A nanobody against a DUF5615 domain-containing protein

The target was a DUF5615 domain-containing protein from a Chloroflexota bacterium. Its site was a largely helical surface, where alanines and leucines lay among charged side chains, bordered by a strand and a loop.

Target sequence: MNIFVDENVPLQIVALLRAEGYQVEYVMRQVEDRIILENAYKQRALLITSDKDFERLVLDERKPTAGILLLRVSRTIPIRDRAKILVDVLKHRKNELQGAFTTLTEAIIDIRRPLP

Starting nanobody: QVQLVESGGGLVQAGGSLRLSCAASGITSSDFFMGWYRQAPGKERELVAGIFLGLDFEYYADSVKGRFTISRDNAKNTVYLQMNSLKPEDTAVYYCAALSGGRSYKKYWGQGTQVTVSS

Backbone model:
Amino acid sequence: MNIFVDENVPLQIVALLRAEGYQVEYVMRQVEDRIILENAYKQRALLITSDKDFERLVLDERKPTAGILLLRVSRTIPIRDRAKILVDVLKHRKNELQGAFTTLTEAIIDIRRPLP
Amino acid sequence: QVQLVESGGGLVQAGGSLRLSCAASGITSSDFFMGWYRQAPGKERELVAGIFLGLDFEYYADSVKGRFTISRDNAKNTVYLQMNSLKPEDTAVYYCAALSGGRSYKKYWGQGTQVTVSS
């Protein structure tokens, strides 16, 4: 699975994802969200981000995506535990993430798909 | 040039303990994650435990949590895996790895050390 991350994803999480065997690449800096989304789709990459702007692009404007995971796990949770939550979702729910806009918190996983 | 050298493997009875060492050279960045992987015959290599070189962040797979402890000695540039309460299913070749979390992804492997746990 190819994964794109932005700068707001903690370095420790990126390292753990790579350690678990995921191919993780950082998005380009100072590039419009529309371009970031296009690049992730061309690479068939899941985009992990804390930037809510992708919700509008995917759900309202129906831009193509291989999947977006909006990371909203509280910073009060230790980084080790936040990383484990994310890895567990990627391992056990990966098929549900494909093409979806997913919001992940410590309590819930909310998976949404644009209407046809 | 990055080199990782593992040691401390061997044969031990179930319930016993071993301590693995990974001596690292050529790593100067605190961004590196040092991990222990294991590969049993016929299985894929799996992450067992890891630690950041410059941060107090330790990771354990569920199968070893509470039994294995990872640590580091920065002065010796060495990472240790203390393995307690060993089980036959812990039998594998154990590999040390170093990998980056930054934009420039780098990954290095050691040669491996055999751990065999007899019943």

Residues were numbered sequentially along each chain, not by an antibody scheme. Initially, binder F33, Y37 and L47 surrounded target A19, the CDR2 loop covered target Q12 and L16, and CDR3 lay against target R18. All structures and all verdicts on binding came from computation, not from measurement. A script made each candidate by mutating the incumbent, the best nanobody so far.

1. The first candidate was E58I+Y105F. Binder E58 had grazed target R80, and Y105 had rested against target R18. The result was a predicted loss. Both replacements kept those contacts, although binder F52 left target Q12. The contacts did not reveal which mutation was responsible.

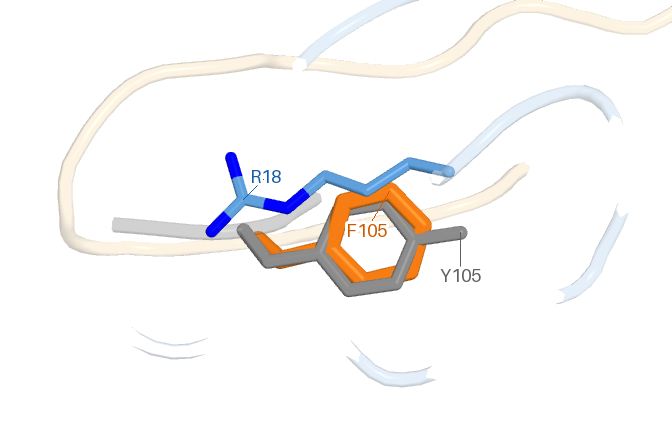
Y105F beside target R18, with the old side chain gray, the new one orange and target residues blue. Only one of the repeated predictions is pictured each time, with dashes for its possible hydrogen bonds; the text follows the consensus of the predictions, so the two can differ.

2. G101N+K107A replaced a glycine whose backbone hydrogen-bonded to target R18 and Y26, and a lysine that brushed R18. A large predicted loss followed. The nanobody could not be placed reliably on the target, leaving no contacts to explain the result.

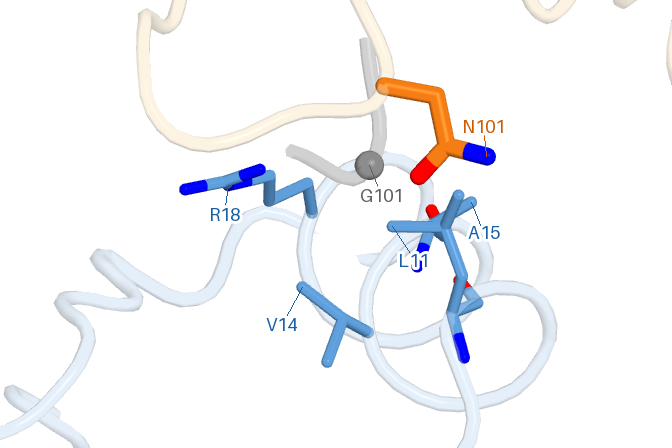
G101N with target L11, V14, A15 and R18.

3. In G101A+G102L, both glycines that bonded to target R18 through their backbones received side chains. This brought a predicted loss. A101 still bonded to target R18 but not Y26, L102 made no lasting contact, and binder R103 lost its salt bridge to target E7. The added bulk may have shifted the loop.

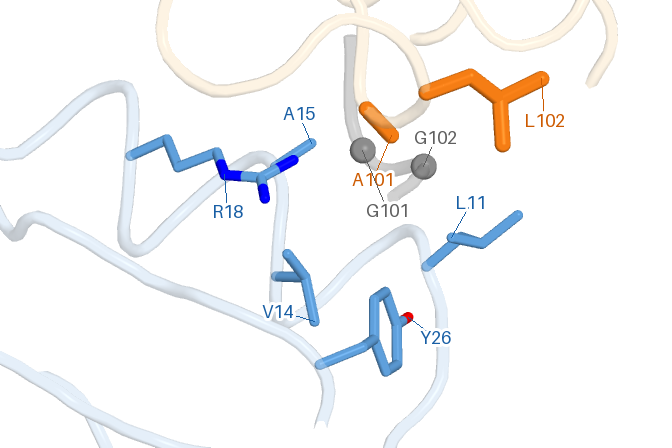
G101A+G102L near target L11, A15, R18 and Y26.

4. G101N+Y105F+K107A altered a backbone hydrogen-bonding site, a packing ring and a marginal lysine, all around target R18. It gave a predicted loss. N101 lay against target A15 and F105 against R18, while binder L99 left R18. Only Y105F distinguished this from candidate 2, so phenylalanine apparently softened the loss in that setting.

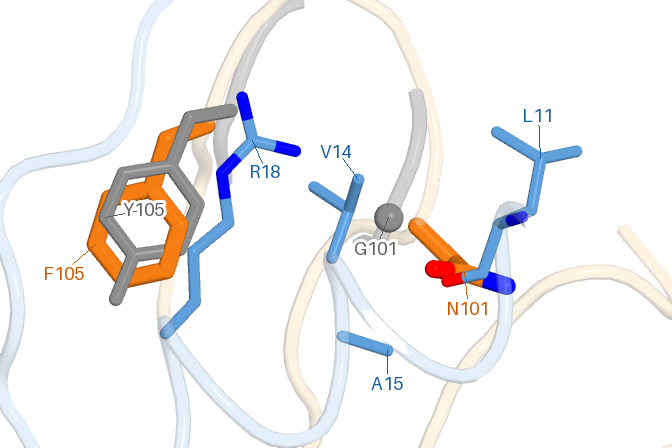
G101N+Y105F with target L11, A15 and R18.

5. D31E+F57I+R103S spanned all three binding loops. D31 had skimmed target L11, F57 had covered target Q12, I79 and R80, and R103 had reached target E7, Y26, V27 and R29. The predicted loss was large, and no dependable complex emerged. Removing two well-connected side chains together was a plausible cause.

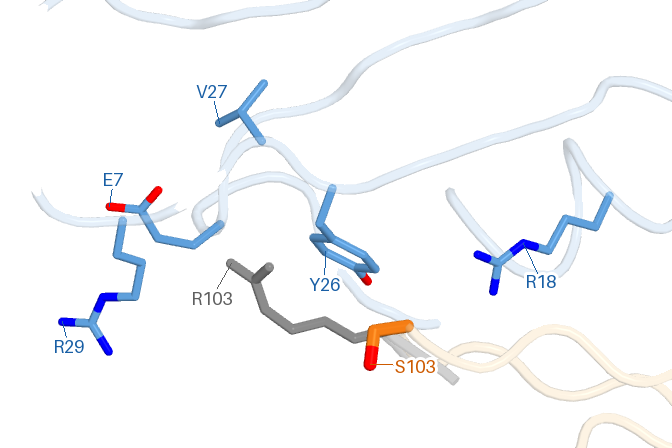
R103S among target E7, R18, Y26, V27 and R29.

6. L99I+R103W+Y105E exchanged the same arginine, along with two residues lying against target R18, of which L99 also met target A19. The candidate suffered a large predicted loss and had no settled placement. Glutamate might have paired with R18, but that opportunity seemingly could not offset the disturbed CDR3 contacts.

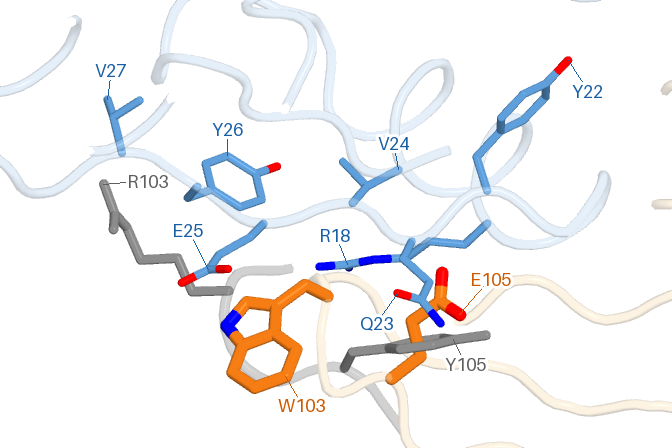
R103W+Y105E near target R18, Y22, E25 and Y26.

7. F33Q+F52G+G101I replaced two rings that together covered target L11, Q12, A15 and A19, and the glycine bonded to target R18 and Y26. The outcome was a large predicted loss, with no trustworthy geometry. Alanines leave room for a partner's bulky side chains, and removing both rings probably left that space poorly filled.

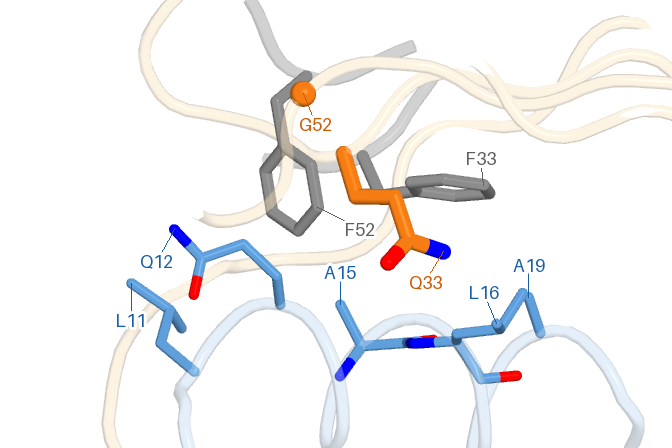
F33Q+F52G opposite target L11, Q12, A15 and A19.

8. G102L+R103F+Y105W made CDR3 more hydrophobic, changing two partners of target R18 and the arginine paired with target E7. A predicted loss resulted. L102 and W105 both held R18, and L102 also met target L11, but F103 merely brushed R18. The added nonpolar surface apparently did not replace the arginine's reach and polar bonds.

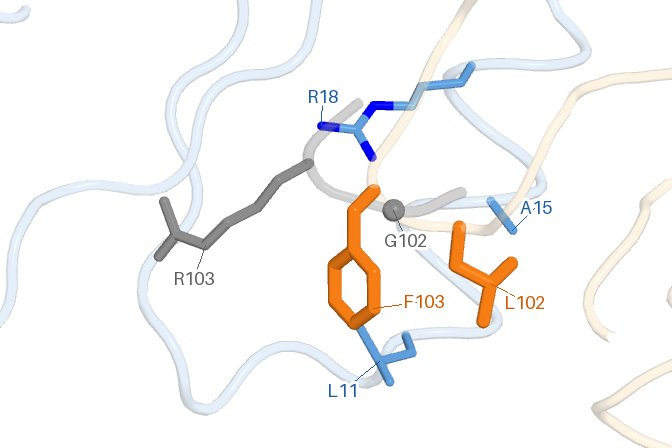
G102L+R103F with target L11, A15 and R18.

9. F52L+E58I+G101N changed the ring over target L11, Q12 and A15, the glutamate near target R80, and the glycine bonded to target R18 and Y26. It produced a predicted gain and became the incumbent. L52 retained target Q12 and A15, while I58 stayed peripheral. N101 nestled against target L11 and A15 and hydrogen-bonded to R18 and the L11 backbone. Since G101N had featured in earlier losses, the smaller leucine may have made room for it, although no candidate isolated that pairing.

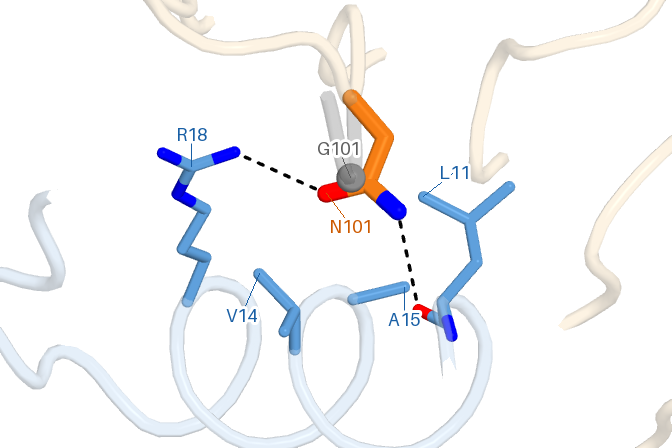
G101N beside target L11, V14, A15 and R18.

10. L52M+R103D replaced the leucine on target Q12 and A15 and reversed the charge facing target E7 and R29. The pair yielded a predicted loss. M52 met target L11 and A15, but D103 found no stable partner. Aspartate was probably too short to reach the arginine's partners, and E7 may have repelled it.

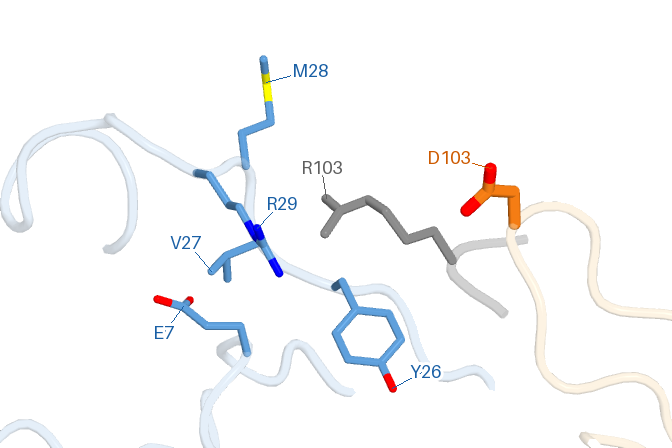
R103D near target E7, Y26, V27 and R29.

11. In L55N+F57V+G102Q, the original leucine had touched target L11 and Q12, the phenylalanine target Q12, I79 and R80, and the glycine target R18. This was a predicted loss. V57 and Q102 kept their partners, but N55 only skimmed Q12, and binder L47 and L99 lost contacts. Thinner hydrophobic cover from CDR2 was a possible reason.

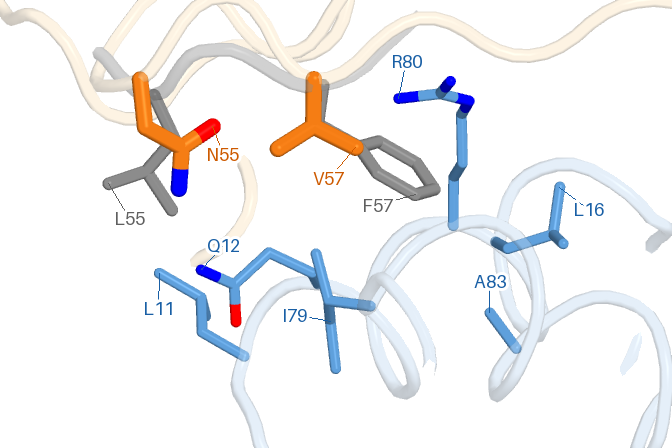
L55N+F57V opposite target L11, Q12, I79 and R80.

12. F57N+Y59F+Y105R changed three aromatics: F57 on target Q12, I79 and R80, Y59 on target L16 and E20, and Y105 on target R18 and Y22. A large predicted loss ensued, without a credible complex. The missing rings, the deleted hydroxyl near E20 and a positive charge beside R18 could each have contributed.

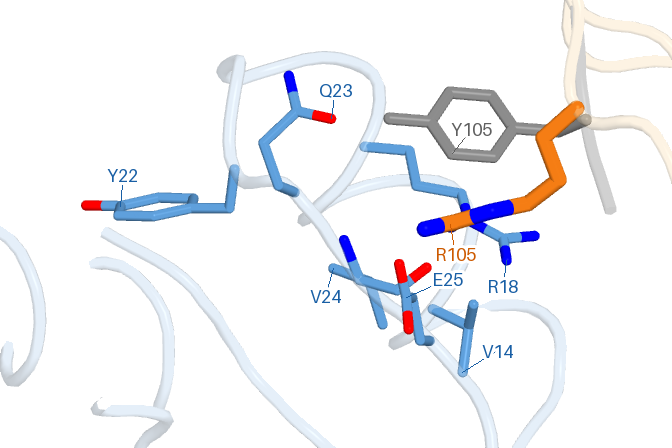
Y105R with target R18, Y22, Q23 and E25.

13. L52H+L55Y+G102Q put polar rings in place of the leucines covering target L11, Q12 and A15, and enlarged the glycine bonded to target R18. The candidate showed a large predicted loss, and its placement was uncertain. Q102 had been accommodated in candidate 11, so crowding by the new rings was one possible explanation.

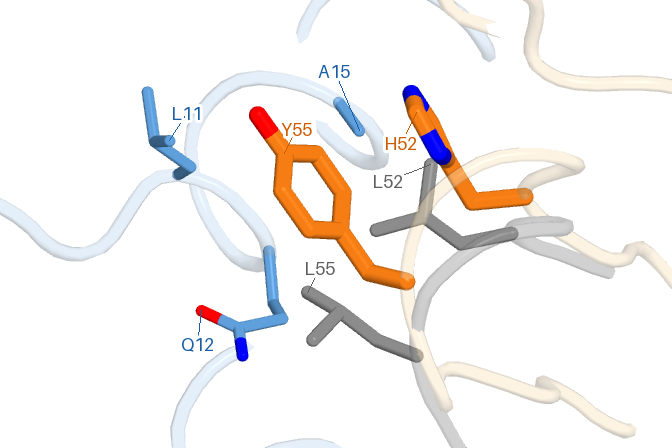
L52H+L55Y beside target L11, Q12 and A15.

14. N101Y+G102K replaced the asparagine bonded to target L11 and R18, and the neighboring glycine that also held R18. It led to a predicted loss. Y101 covered target L11 and A15 and bonded to R18 through its backbone, but the hydrogen bond to L11 vanished, and K102 released R18. This turn seemed to suit compact residues better.

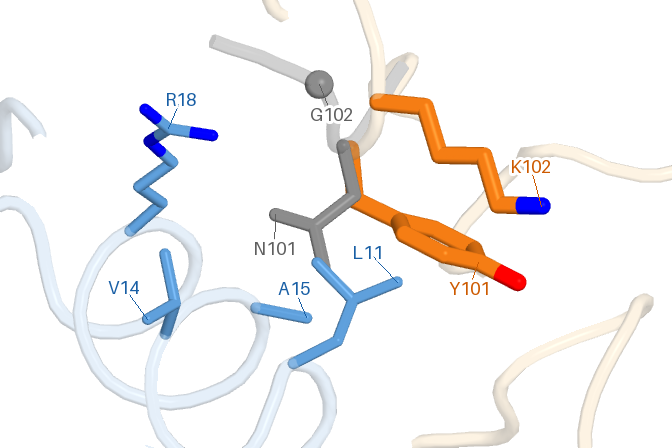
N101Y+G102K with target L11, V14, A15 and R18.

15. F57Y+I58D+R103Q added a hydroxyl to the ring against target I79, put an acid at a position grazing target R80, and neutralized the partner of target E7. The predicted loss was large. No reliable arrangement was found, though forfeiting the salt bridge and bringing a hydroxyl toward nonpolar surface may both have mattered.

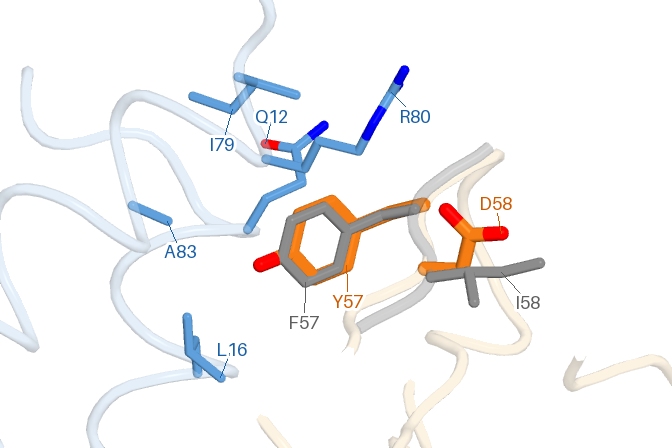
F57Y+I58D near target Q12, L16, I79 and R80.

16. F32Y+G54S+Y105F changed two residues without lasting target contacts, and the tyrosine that lay on target R18 and bonded to the backbone of target Y22. A predicted gain made this the incumbent. Y32 and S54 stayed off the target, and F105 kept the packing without the hydrogen bond. The contacts did not explain the gain, which may have arisen from loop shape.

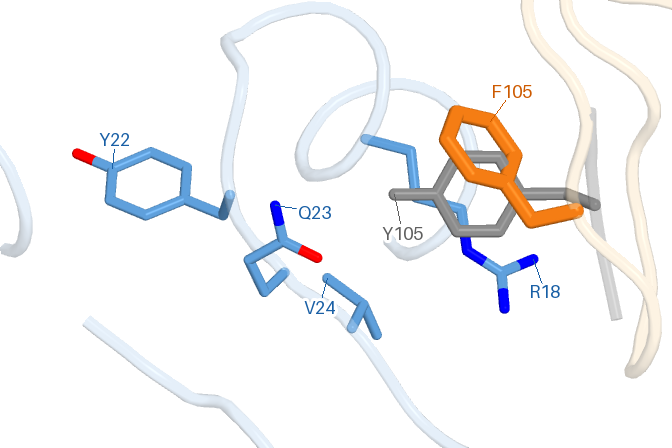
Y105F beside target R18, Y22, Q23 and V24.

17. L52S+Y59V+F105D shrank the side chains covering target Q12 and A15, target L16 and target R18, respectively. It incurred a large predicted loss, with no well-defined complex. Stripping packing surface from three places probably outweighed any attraction between the aspartate and R18.

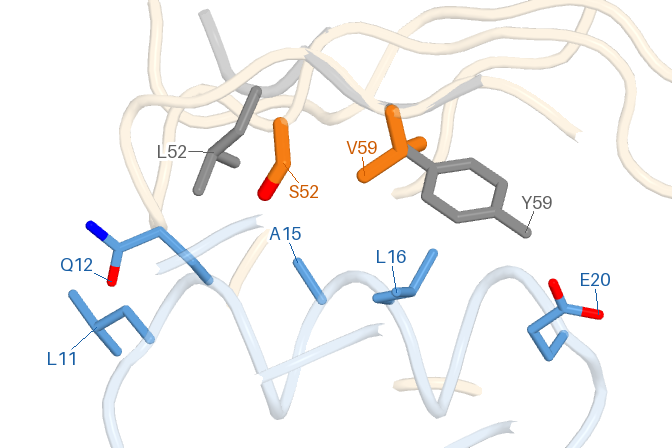
L52S+Y59V opposite target Q12, A15, L16 and E20.

18. F57Y+Y59L+G102R altered the ring on target Q12, I79 and R80, the ring on target L16, and the glycine bonded to target R18. There was a large predicted loss, and the binding geometry remained unresolved. Disturbed CDR2 packing and repulsion between the new arginine and R18 were both plausible.

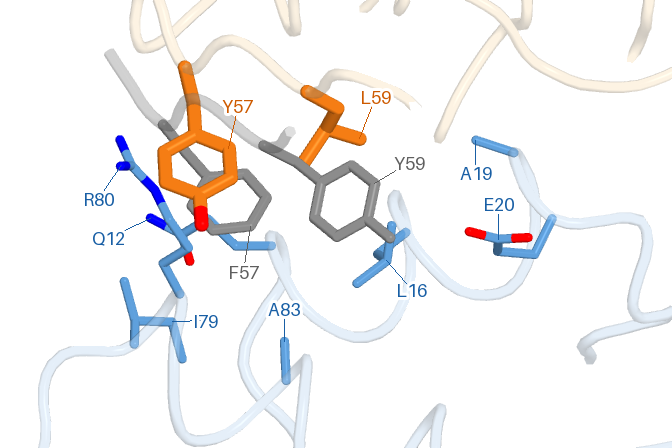
F57Y+Y59L with target L16, E20, I79 and R80.

19. L53A+K107A trimmed a leucine with no regular target partner and the lysine at the edge of target R18. The result was a predicted gain, and both mutations were kept. Neither alanine engaged the target. Binder F57 added target L16, while binder L52 left Q12 and A15 and binder L99 left R18. Any benefit was presumably indirect, as these contacts offered no clear explanation.

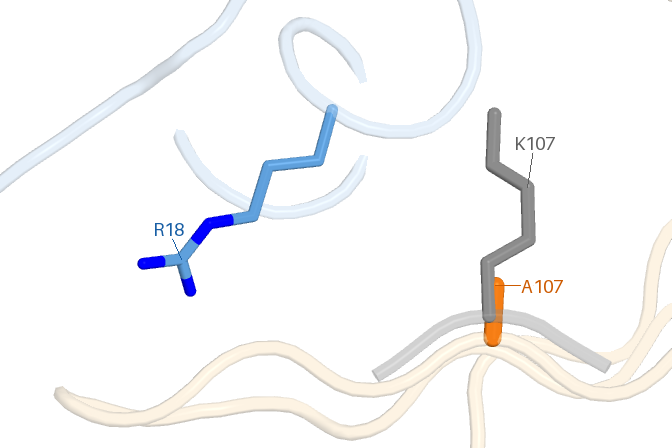
K107A beside target R18.

Candidate 19 was the best overall, a large predicted gain over the start with a confidently modelled interface. It carried F32Y+F52L+L53A+G54S+E58I+G101N+Y105F+K107A.

Final nanobody: QVQLVESGGGLVQAGGSLRLSCAASGITSSDYFMGWYRQAPGKERELVAGILASLDFIYYADSVKGRFTISRDNAKNTVYLQMNSLKPEDTAVYYCAALSNGRSFKAYWGQGTQVTVSS

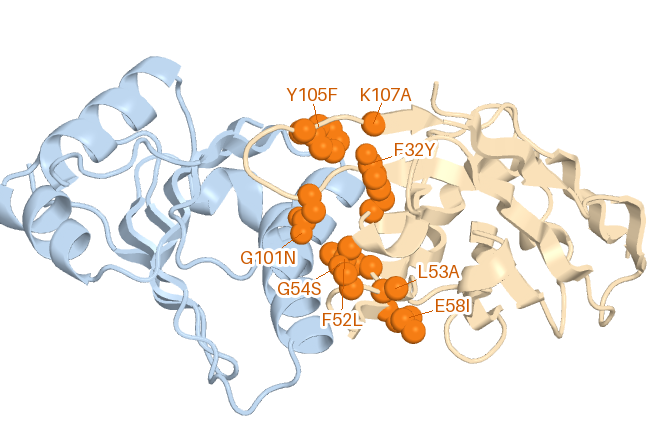
The final complex, with the target pale blue, the binder pale orange and side chains differing from the start as orange spheres.

The predictions favored hydrophobic cover over the target's helices. Binder F33, L47 and L99 enclosed target A19, whose backbone accepted a hydrogen bond from binder Y37. Binder L55 covered target L11 and Q12, and the rings of F57 and Y59 shared target L16, with F57 extending to Q12, I79 and R80. Binder D62 added a salt bridge to target K84.

In CDR3, they favored glycine at 102 for a backbone bond to target R18, arginine at 103 to reach target Y26, V27 and R29, and an uncharged ring at 105 against R18. Asparagine at 101 was favored only alongside F52L+E58I, and neither N101 nor L52 remained among the final contacts.

Predicted losses accompanied every replacement of binder L55, F57, Y59, G102 or R103, and every charged residue at 105. Because the mutations came in groups, these were patterns rather than individual verdicts. On balance, the predictions favored preserving those side chains and exploring the positions around them.